Nanobody design against an SCP2 domain-containing protein

The binder covers a mostly helical surface, a mix of hydrophobic and positively charged side chains, on an SCP2 domain-containing protein from a Thermoplasmata archaeon. Every structure and binding effect described here is predicted by computation, not measured.

Target: MTVEEELALLVDRFNRRAETNPAVSDELSDLERTIRLRLTDEGTYAVDLRGGRLGGLRTSATGPADITITTDVATFHGLVRKDLGPMKAIFSQKLKIEGSLDDKLLFRRLL

Starting nanobody: EVQLVESGGGVVQPGGSLRLSCVASRITYGFDFMAWYRQTPGNQRDWLATINSDDSTDYADSVKGRFTVSRDNAKNTVYLQMNSLRPEDTALYYCRDAFIDYWGQGTLVTVSS

Backbone model:
Amino acid sequence: MTVEEELALLVDRFNRRAETNPAVSDELSDLERTIRLRLTDEGTYAVDLRGGRLGGLRTSATGPADITITTDVATFHGLVRKDLGPMKAIFSQKLKIEGSLDDKLLFRRLL
Amino acid sequence: EVQLVESGGGVVQPGGSLRLSCVASRITYGFDFMAWYRQTPGNQRDWLATINSDDSTDYADSVKGRFTVSRDNAKNTVYLQMNSLRPEDTALYYCRDAFIDYWGQGTLVTVSS
């Protein structure tokens, strides 16, 4: 699968979880955030959090973002396939999260 | 301001044991995902162990079976129990939160006869 297809899969997984757990979507319903994914060996993508859902997936996303996630394609594949846990990726410095403290804590809830 | 303070380091003989502590202050959201690292001079910090919100743990191969990470939520403290210490375990030891970009001063462990 391409990176774009895998990112769409992650967006769909989150949105299905939000549909089946209204507490999650209600908690996030008033927030609007842009999340950028930077792949050091490919390119940059973005999605938006709005109304408790993820959407607006776009490629070549160089605009402003509230949260920037930096990783490489191999790590990203491992995360999507669930061959690598997100905490292990963070602690092993294969995945970096940048943003304000509040926005990084918000991103923690999206995992 | 978030602060993580490592302690419990010292000088110990090979085969000995030490217990390190990592105390978190000014954290209102908890410390659900914590890890231990170590660093020798001239090298990057090496990941050793992780403890997750459900108390599940993971270890680097170099320490598996010898080191144990645990947590006491009432004290905002994470521990690293180190047994069967070897000279190559000599290093500066750090703890870290998954989401906070902060490194403390660390605690020095020296394993020497």

Numbering runs sequentially along each chain, without an antibody scheme. At the start, binder F33, A35, Y37, T50 and A98 surround target F91, while F99 in CDR3 lies against a neighboring hydrophobic patch. Binder D32 and D58 form salt bridges with target R108 and K88. Each round modifies the current lead and is compared with it, and mutations carry forward only when the variant becomes the lead.

1. The mutation is F to I at position 99 in CDR3, where the ring contacts target M87, I90, I97, R108 and L111. In this model, it appears to leave the binder worse at binding. No reliable pose emerges. Isoleucine is hydrophobic too, but is probably too short and branched to cover the same patch.

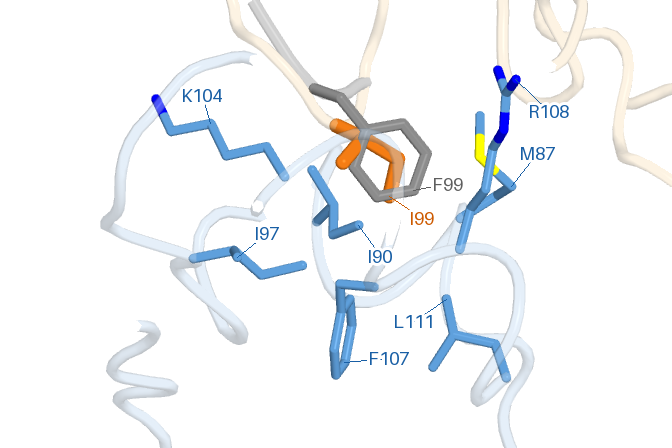
F to I at position 99 near target I90, I97 and L111, with the old side chain gray, the new one orange and target residues blue. Each close-up shows one of several predicted models, with close polar atoms joined by dashes; only those that persist from model to model count as bonds in the text.

2. The same ring is replaced again, F to G at position 99. The predicted effect on binding is detrimental. The binder cannot be placed with confidence, plausibly because glycine leaves the patch uncovered and makes the loop more flexible.

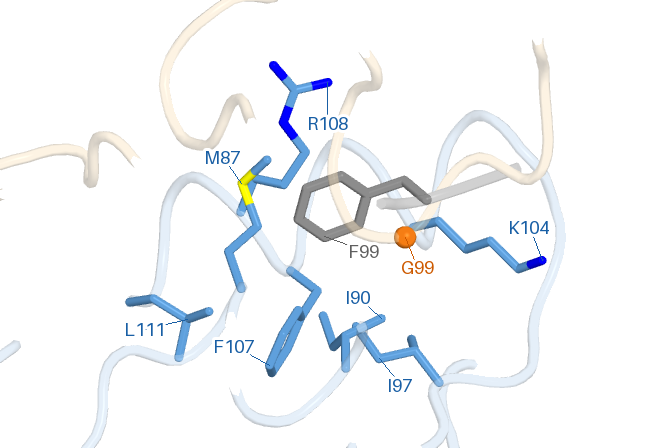
F to G at position 99 near target M87, I90, I97 and L111.

3. This round combines D to Q at position 32 in CDR1 with A to P at 98 and D to S at 101 in CDR3. D32 pairs with target R108, A98 rests on target F91, and D101 grazes target K104. The computed verdict is that binding worsens. The pose is uncertain. Lost negative charge or a proline-constrained loop could be responsible, but the three mutations cannot be separated.

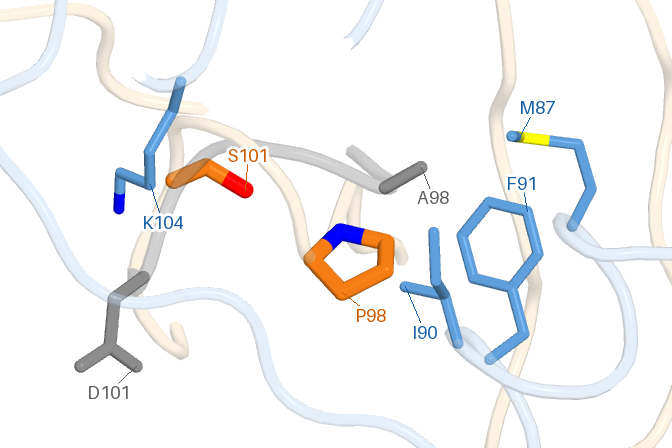
A to P at 98 and D to S at 101, overlaid on the earlier pose near target F91 and K104.

4. The mutations are Y to F at position 29 and F to W at 33 in CDR1, plus R to S at 96 in CDR3. Y29 touches target L105, F33 meets target M87, F91 and R108, and R96 brushes target F91. Predicted affinity is similar to the current lead's, so the lead stays. F29 keeps L105, but W33 and S96 miss F91, and binder Y37 stops packing on it. A new salt bridge from binder D97 to target R108 may offset those losses.

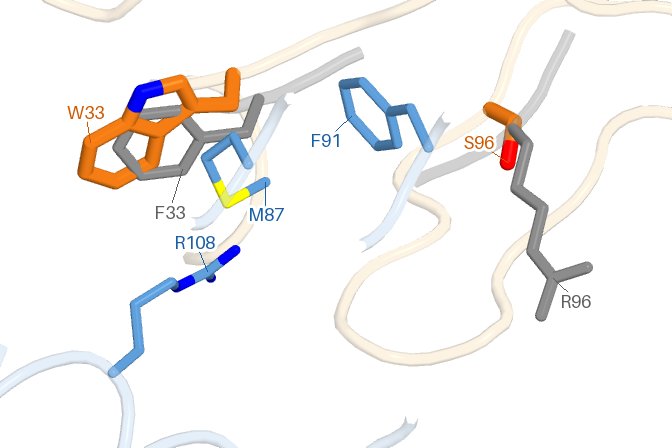
F to W at 33 and R to S at 96 near target M87, F91 and R108.

5. The mutation is T to L at position 50 in CDR2, where threonine sits against target F91. The modelled hold on the target becomes far tighter, and this variant is the new lead. L50 reaches target K88 as well as F91, and binder Y29 gains a backbone hydrogen bond to target R108. The longer nonpolar side chain likely fills the space between the F91 ring and the lysine's hydrocarbon stem.

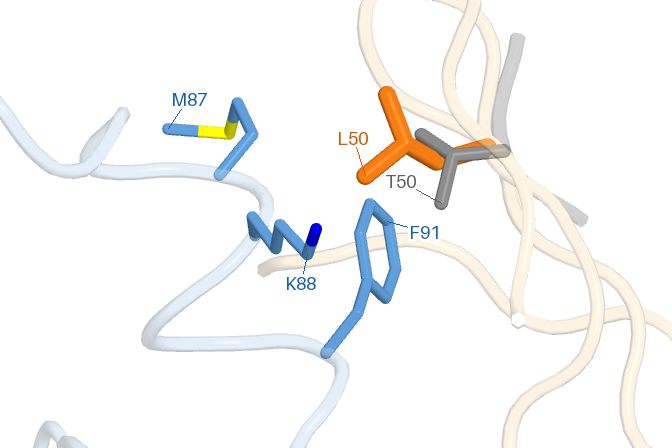
T to L at position 50 beside target K88 and F91.

6. Next is F to I at position 33, whose ring touches target M87, F91 and R108. The substitution reduces predicted affinity. I33 keeps all three partners and binder L50 adds target M87, but Y29 loses its hydrogen bond. The contacts explain little, though a flat ring may fit here more closely than a branched chain.

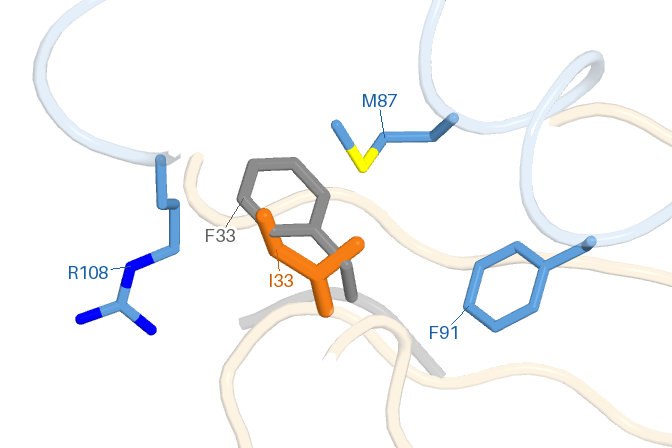
F to I at position 33 among target M87, F91 and R108.

7. This round makes Y to D at position 29, F to Y at 33 and I to F at 51 in CDR2. Y29 contacts target L105 and R108, F33 lies on target M87, F91 and R108, and I51 has no stable partner. In this model, the binder appears far worse at binding. D29 forms a salt bridge with R108 while binder D32 loses its own. L105 packing goes, Y33 misses F91, and F51 only skims M87. Trading one salt bridge for another probably cannot repay the lost packing.

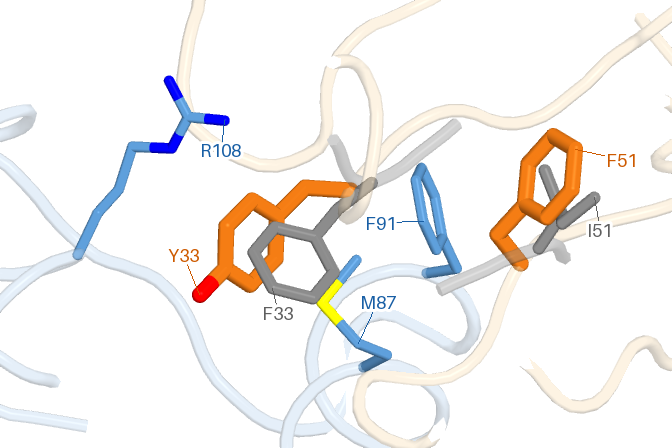
F to Y at 33 and I to F at 51 near target M87, F91 and R108.

8. The mutation is A to V at position 98, which rests on target F91. The computed effect on binding is detrimental. V98 still meets F91, but the pose moves. Binder I100 gains target K104 and L105, while F33 leaves target R108, A35 leaves F91, and Y37 loses its hydrogen bond to the F91 backbone. The extra bulk seems to crowd a close fit.

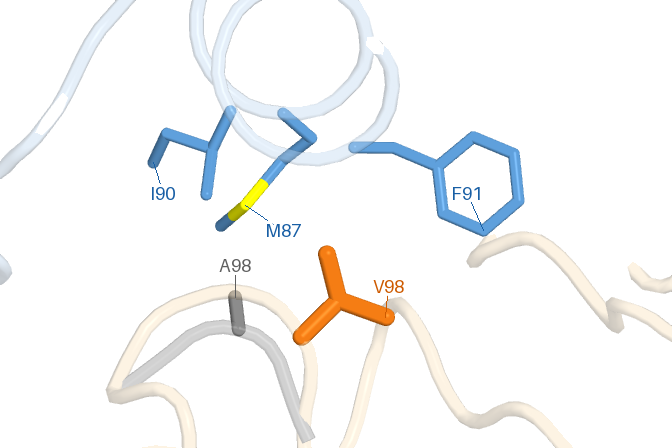
A to V at position 98 near target I90 and F91.

9. The mutations are G to L at position 30 in CDR1, D to N at 32 and D to K at 101. G30 lightly touches target R108, D32 packs and pairs with it, and D101 grazes target K104. The predicted verdict is much worsened binding. No dependable pose is found. Removing two acids and adding a lysine may be unfavorable opposite these basic residues, although the bulk at 30 could also matter.

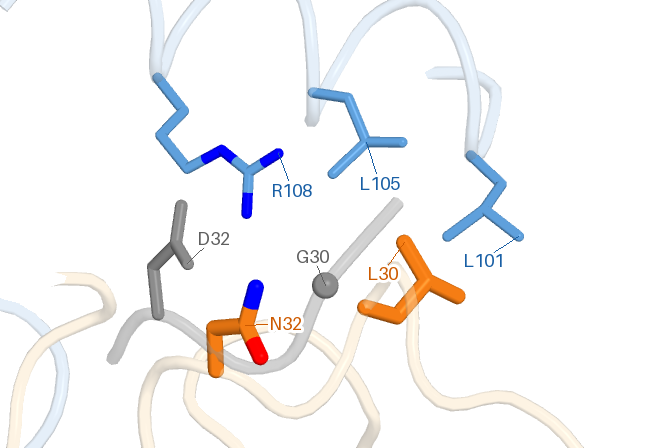
G to L at 30 and D to N at 32 near target L105 and R108.

10. Three CDR2 mutations come together: L to N at position 50, I to F at 51 and S to D at 53. L50 contacts target K88 and F91, while the other two have no lasting contact. Predicted affinity is higher, and all three enter the new lead. In a shifted pose, N50 keeps F91 and F51 brushes target M87 and F91. D53 settles against target G85, P86 and M87 and hydrogen-bonds to the backbone of M87 and K88. Aspartate suits the exposed amides at the start of a helix, which may explain the gain, though it is not tested alone. Binder F33 trades F91 for target P86 and I90, and G30 gains a backbone hydrogen bond to target R108. The D32 salt bridge and Y29's contact with target L105 disappear.

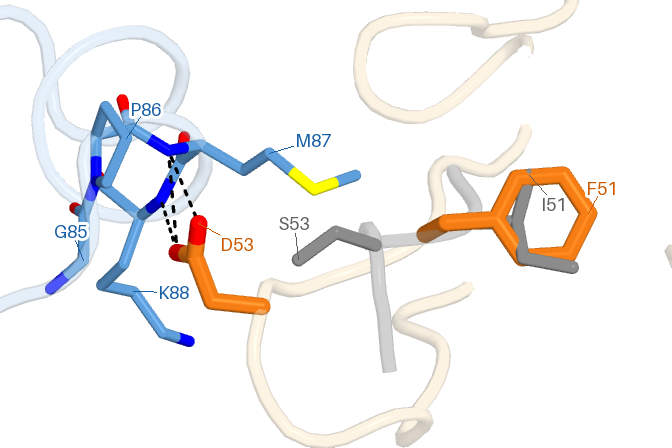
S to D at 53 and I to F at 51 near target G85, P86, M87 and K88, with the old binder overlaid on the new pose.

11. This round makes D to V at position 32, I to D at 100 in CDR3 and D to S at 101. D32 now touches target M87. I100 lies on target L101, K104 and L105, with a backbone hydrogen bond to K104, which binder D101 barely reaches. The modelled hold is far looser. The complex has no trustworthy pose. A charge placed against two leucines is a likely cause, but the other mutations may contribute.

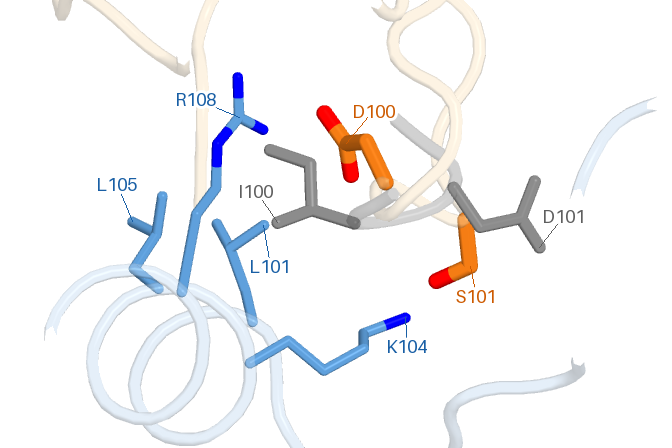
I to D at 100 and D to S at 101, overlaid on the earlier pose near target L101, K104 and L105.

12. The mutation is F to Q at position 99, where the ring now contacts target I90, I97, F107, R108 and L111. The substitution lowers computed affinity. Q99 keeps only R108, packing on it and hydrogen-bonding to it. The pose shifts, restoring some starting contacts with target F91 and L105 but costing binder G30 and F33 their recent gains. A polar contact apparently cannot replace the ring's hydrophobic coverage.

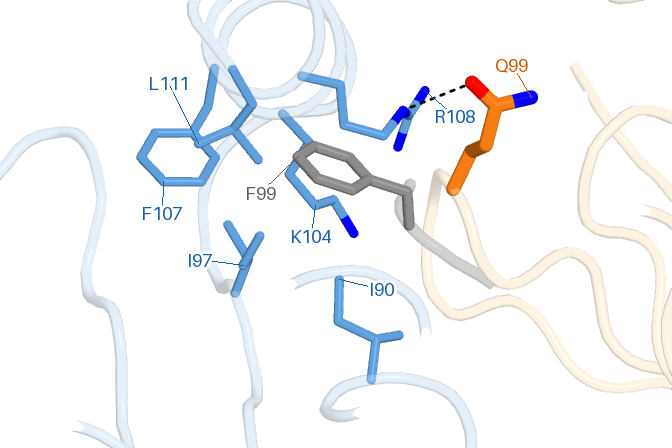
F to Q at position 99 near target I90, I97, F107 and R108.

13. The mutations are F to Y at position 33 and M to I at 34 in CDR1, with D to Y at 54 in CDR2. F33 contacts target P86, M87, I90 and R108, M34 skims target F91, and D54 has no stable partner. In this model, the binder appears better at binding, and the variant becomes the lead. Y33 keeps all but P86, while I34 and Y54 remain as peripheral as before. Binder Y29 regains target L105, but D53 loses P86 and D58 loses its salt bridge to target K88. These contacts do not clearly explain the gain.

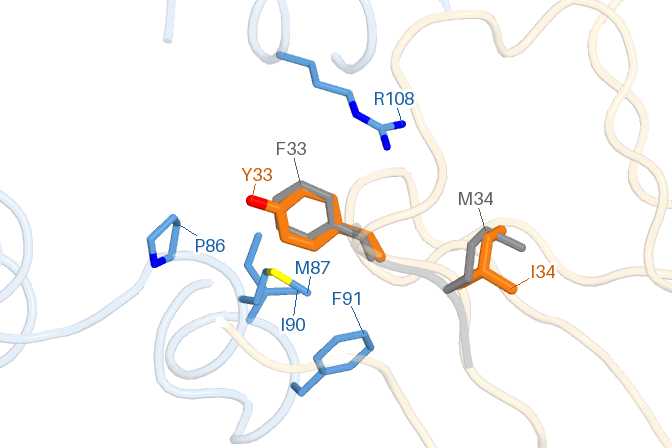
F to Y at 33 and M to I at 34 near target M87, I90, F91 and R108.

14. This round makes F to I at position 51, D to F at 53 and F to L at 99. F51 brushes target M87 and F91, D53 bonds to the target backbone at M87 and K88, and F99 covers the patch around target I97. The predicted effect is strongly detrimental. No convincing pose remains, perhaps because two anchors are altered at once: phenylalanine cannot make aspartate's hydrogen bonds, and leucine covers less than a ring.

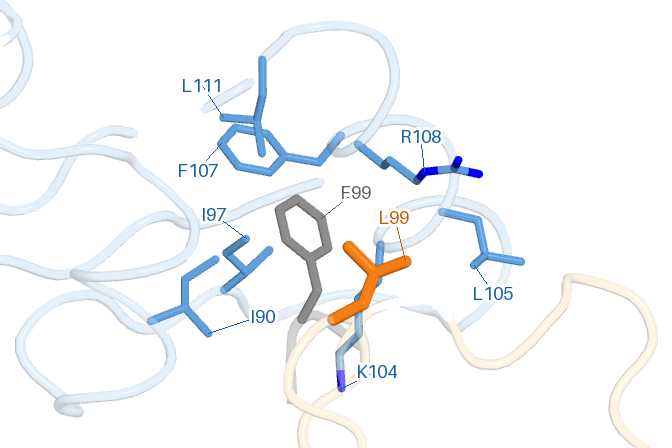
F to L at position 99 near target I90, I97, F107 and L111.

15. The mutation is Y to D at position 29, which leans on target L105 and R108. The computed verdict is steady binding, and the lead keeps its tyrosine. D29 only grazes R108, so the ring's packing seems dispensable in this pose. The same mutation was part of round 7, but with different neighbors and a different pose.

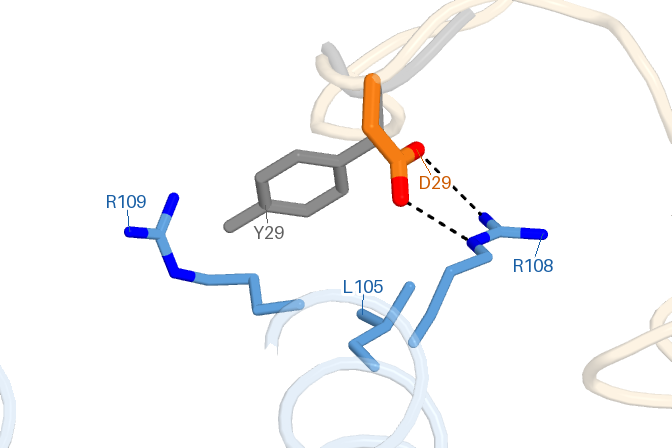
Y to D at position 29 near target L105, R108 and R109.

16. Next is D to I at position 97 in CDR3, a binder residue with no persistent target contact. Predicted affinity is far lower. The isoleucine finds no steady partner either, yet the pose moves. Binder V2 leaves target L101, Y29 leaves target R108 and D32 leaves target M87, despite new contacts from D32, Y33 and Y37. The aspartate may support the loop's shape or complement R108's charge, but direct contacts do not account for the loss.

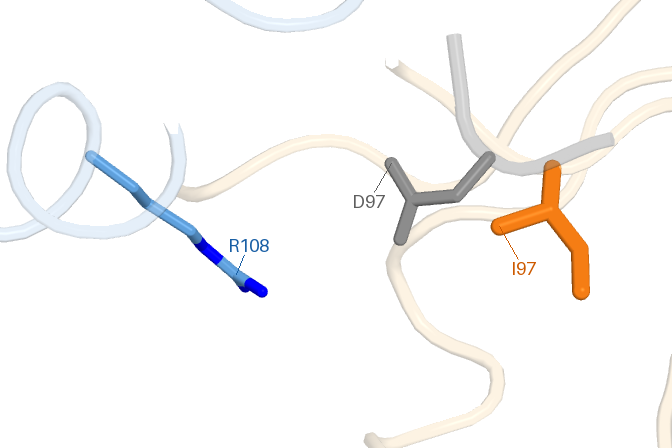
D to I at position 97 near target R108.

17. The mutations are N to P at position 52 in CDR2, F to R at 99 and I to M at 100. N52 just reaches target M87, F99 covers its hydrophobic patch, and I100 contacts target L101, K104 and L105. The modelled hold is much looser. The binder has no reliable placement. Arginine seems poorly suited to a hydrophobic site bordered by target R108, although it is not isolated here.

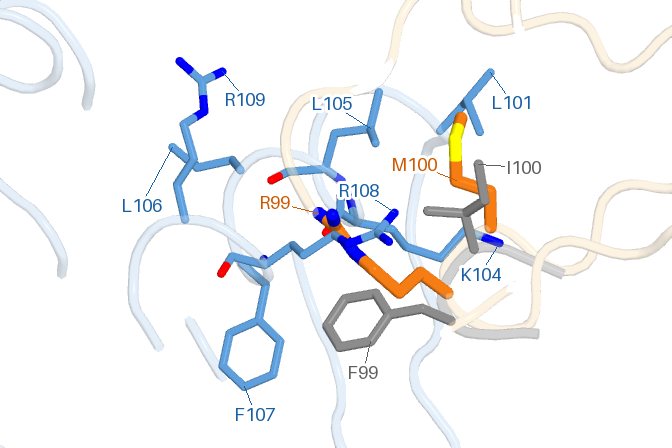
F to R at 99 and I to M at 100, overlaid on the earlier pose near target K104, L105, F107 and R108.

18. This round makes D to F at position 32, N to K at 52 and F to I at 99. D32 rests on target M87, N52 skims it, and F99 spans target I90, I97, F107, R108 and L111. The substitutions sharply reduce predicted affinity. The pose is unresolved. Isoleucine at 99 was unfavorable alone in round 1, so it probably contributes, while added bulk and positive charge may compound the loss.

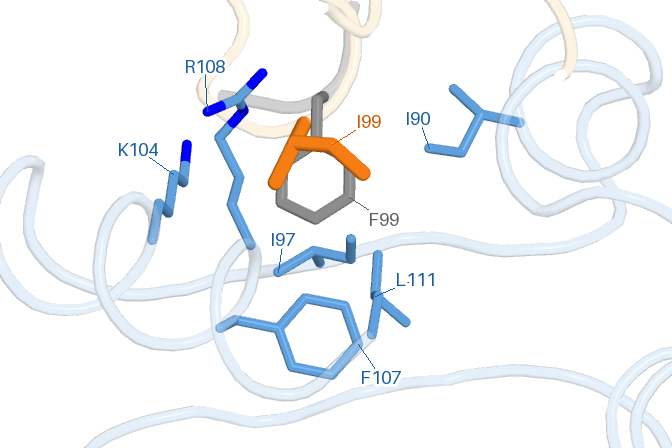
F to I at position 99 near target I90, I97, F107 and L111.

The best design overall comes from round 13. It has a confidently modelled interface and is predicted to bind far better than the start, from which it differs by Y33, I34, N50, F51, D53 and Y54.

Final nanobody: EVQLVESGGGVVQPGGSLRLSCVASRITYGFDYIAWYRQTPGNQRDWLANFNDYDSTDYADSVKGRFTVSRDNAKNTVYLQMNSLRPEDTALYYCRDAFIDYWGQGTLVTVSS

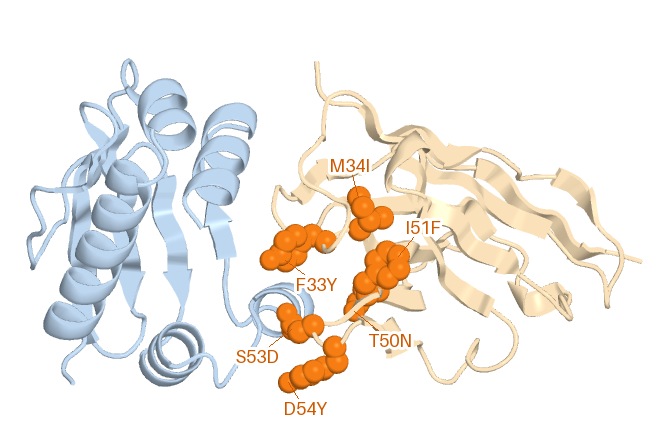
The whole final complex, with the target pale blue, the binder pale orange and side chains that differ from the start as orange spheres.

The predictions favor phenylalanine at binder position 99, covering target I90, I97, F107 and L111 beside R108; every variant replacing it fares worse. Next to it, they favor a small alanine at 98 against target F91, and aspartate at 97 despite its lack of steady contact. Hydrophobic I100 appears to suit target L101 and L105, and position 33 appears to prefer an aromatic ring against target M87, I90 and R108.

In CDR2, leucine at 50 is favored over threonine in the starting pose. Asparagine there does better still in combination with F51 and D53, whose acid meets the target backbone at M87 and K88. Position 29 looks tolerant in the final pose, and neither starting salt bridge survives there. The predictions argue against smaller or polar side chains at 99 and extra bulk at 98. Less certainly, because the evidence comes from combined mutations, they also discourage a charge at 100 and added positive charge facing this basic surface.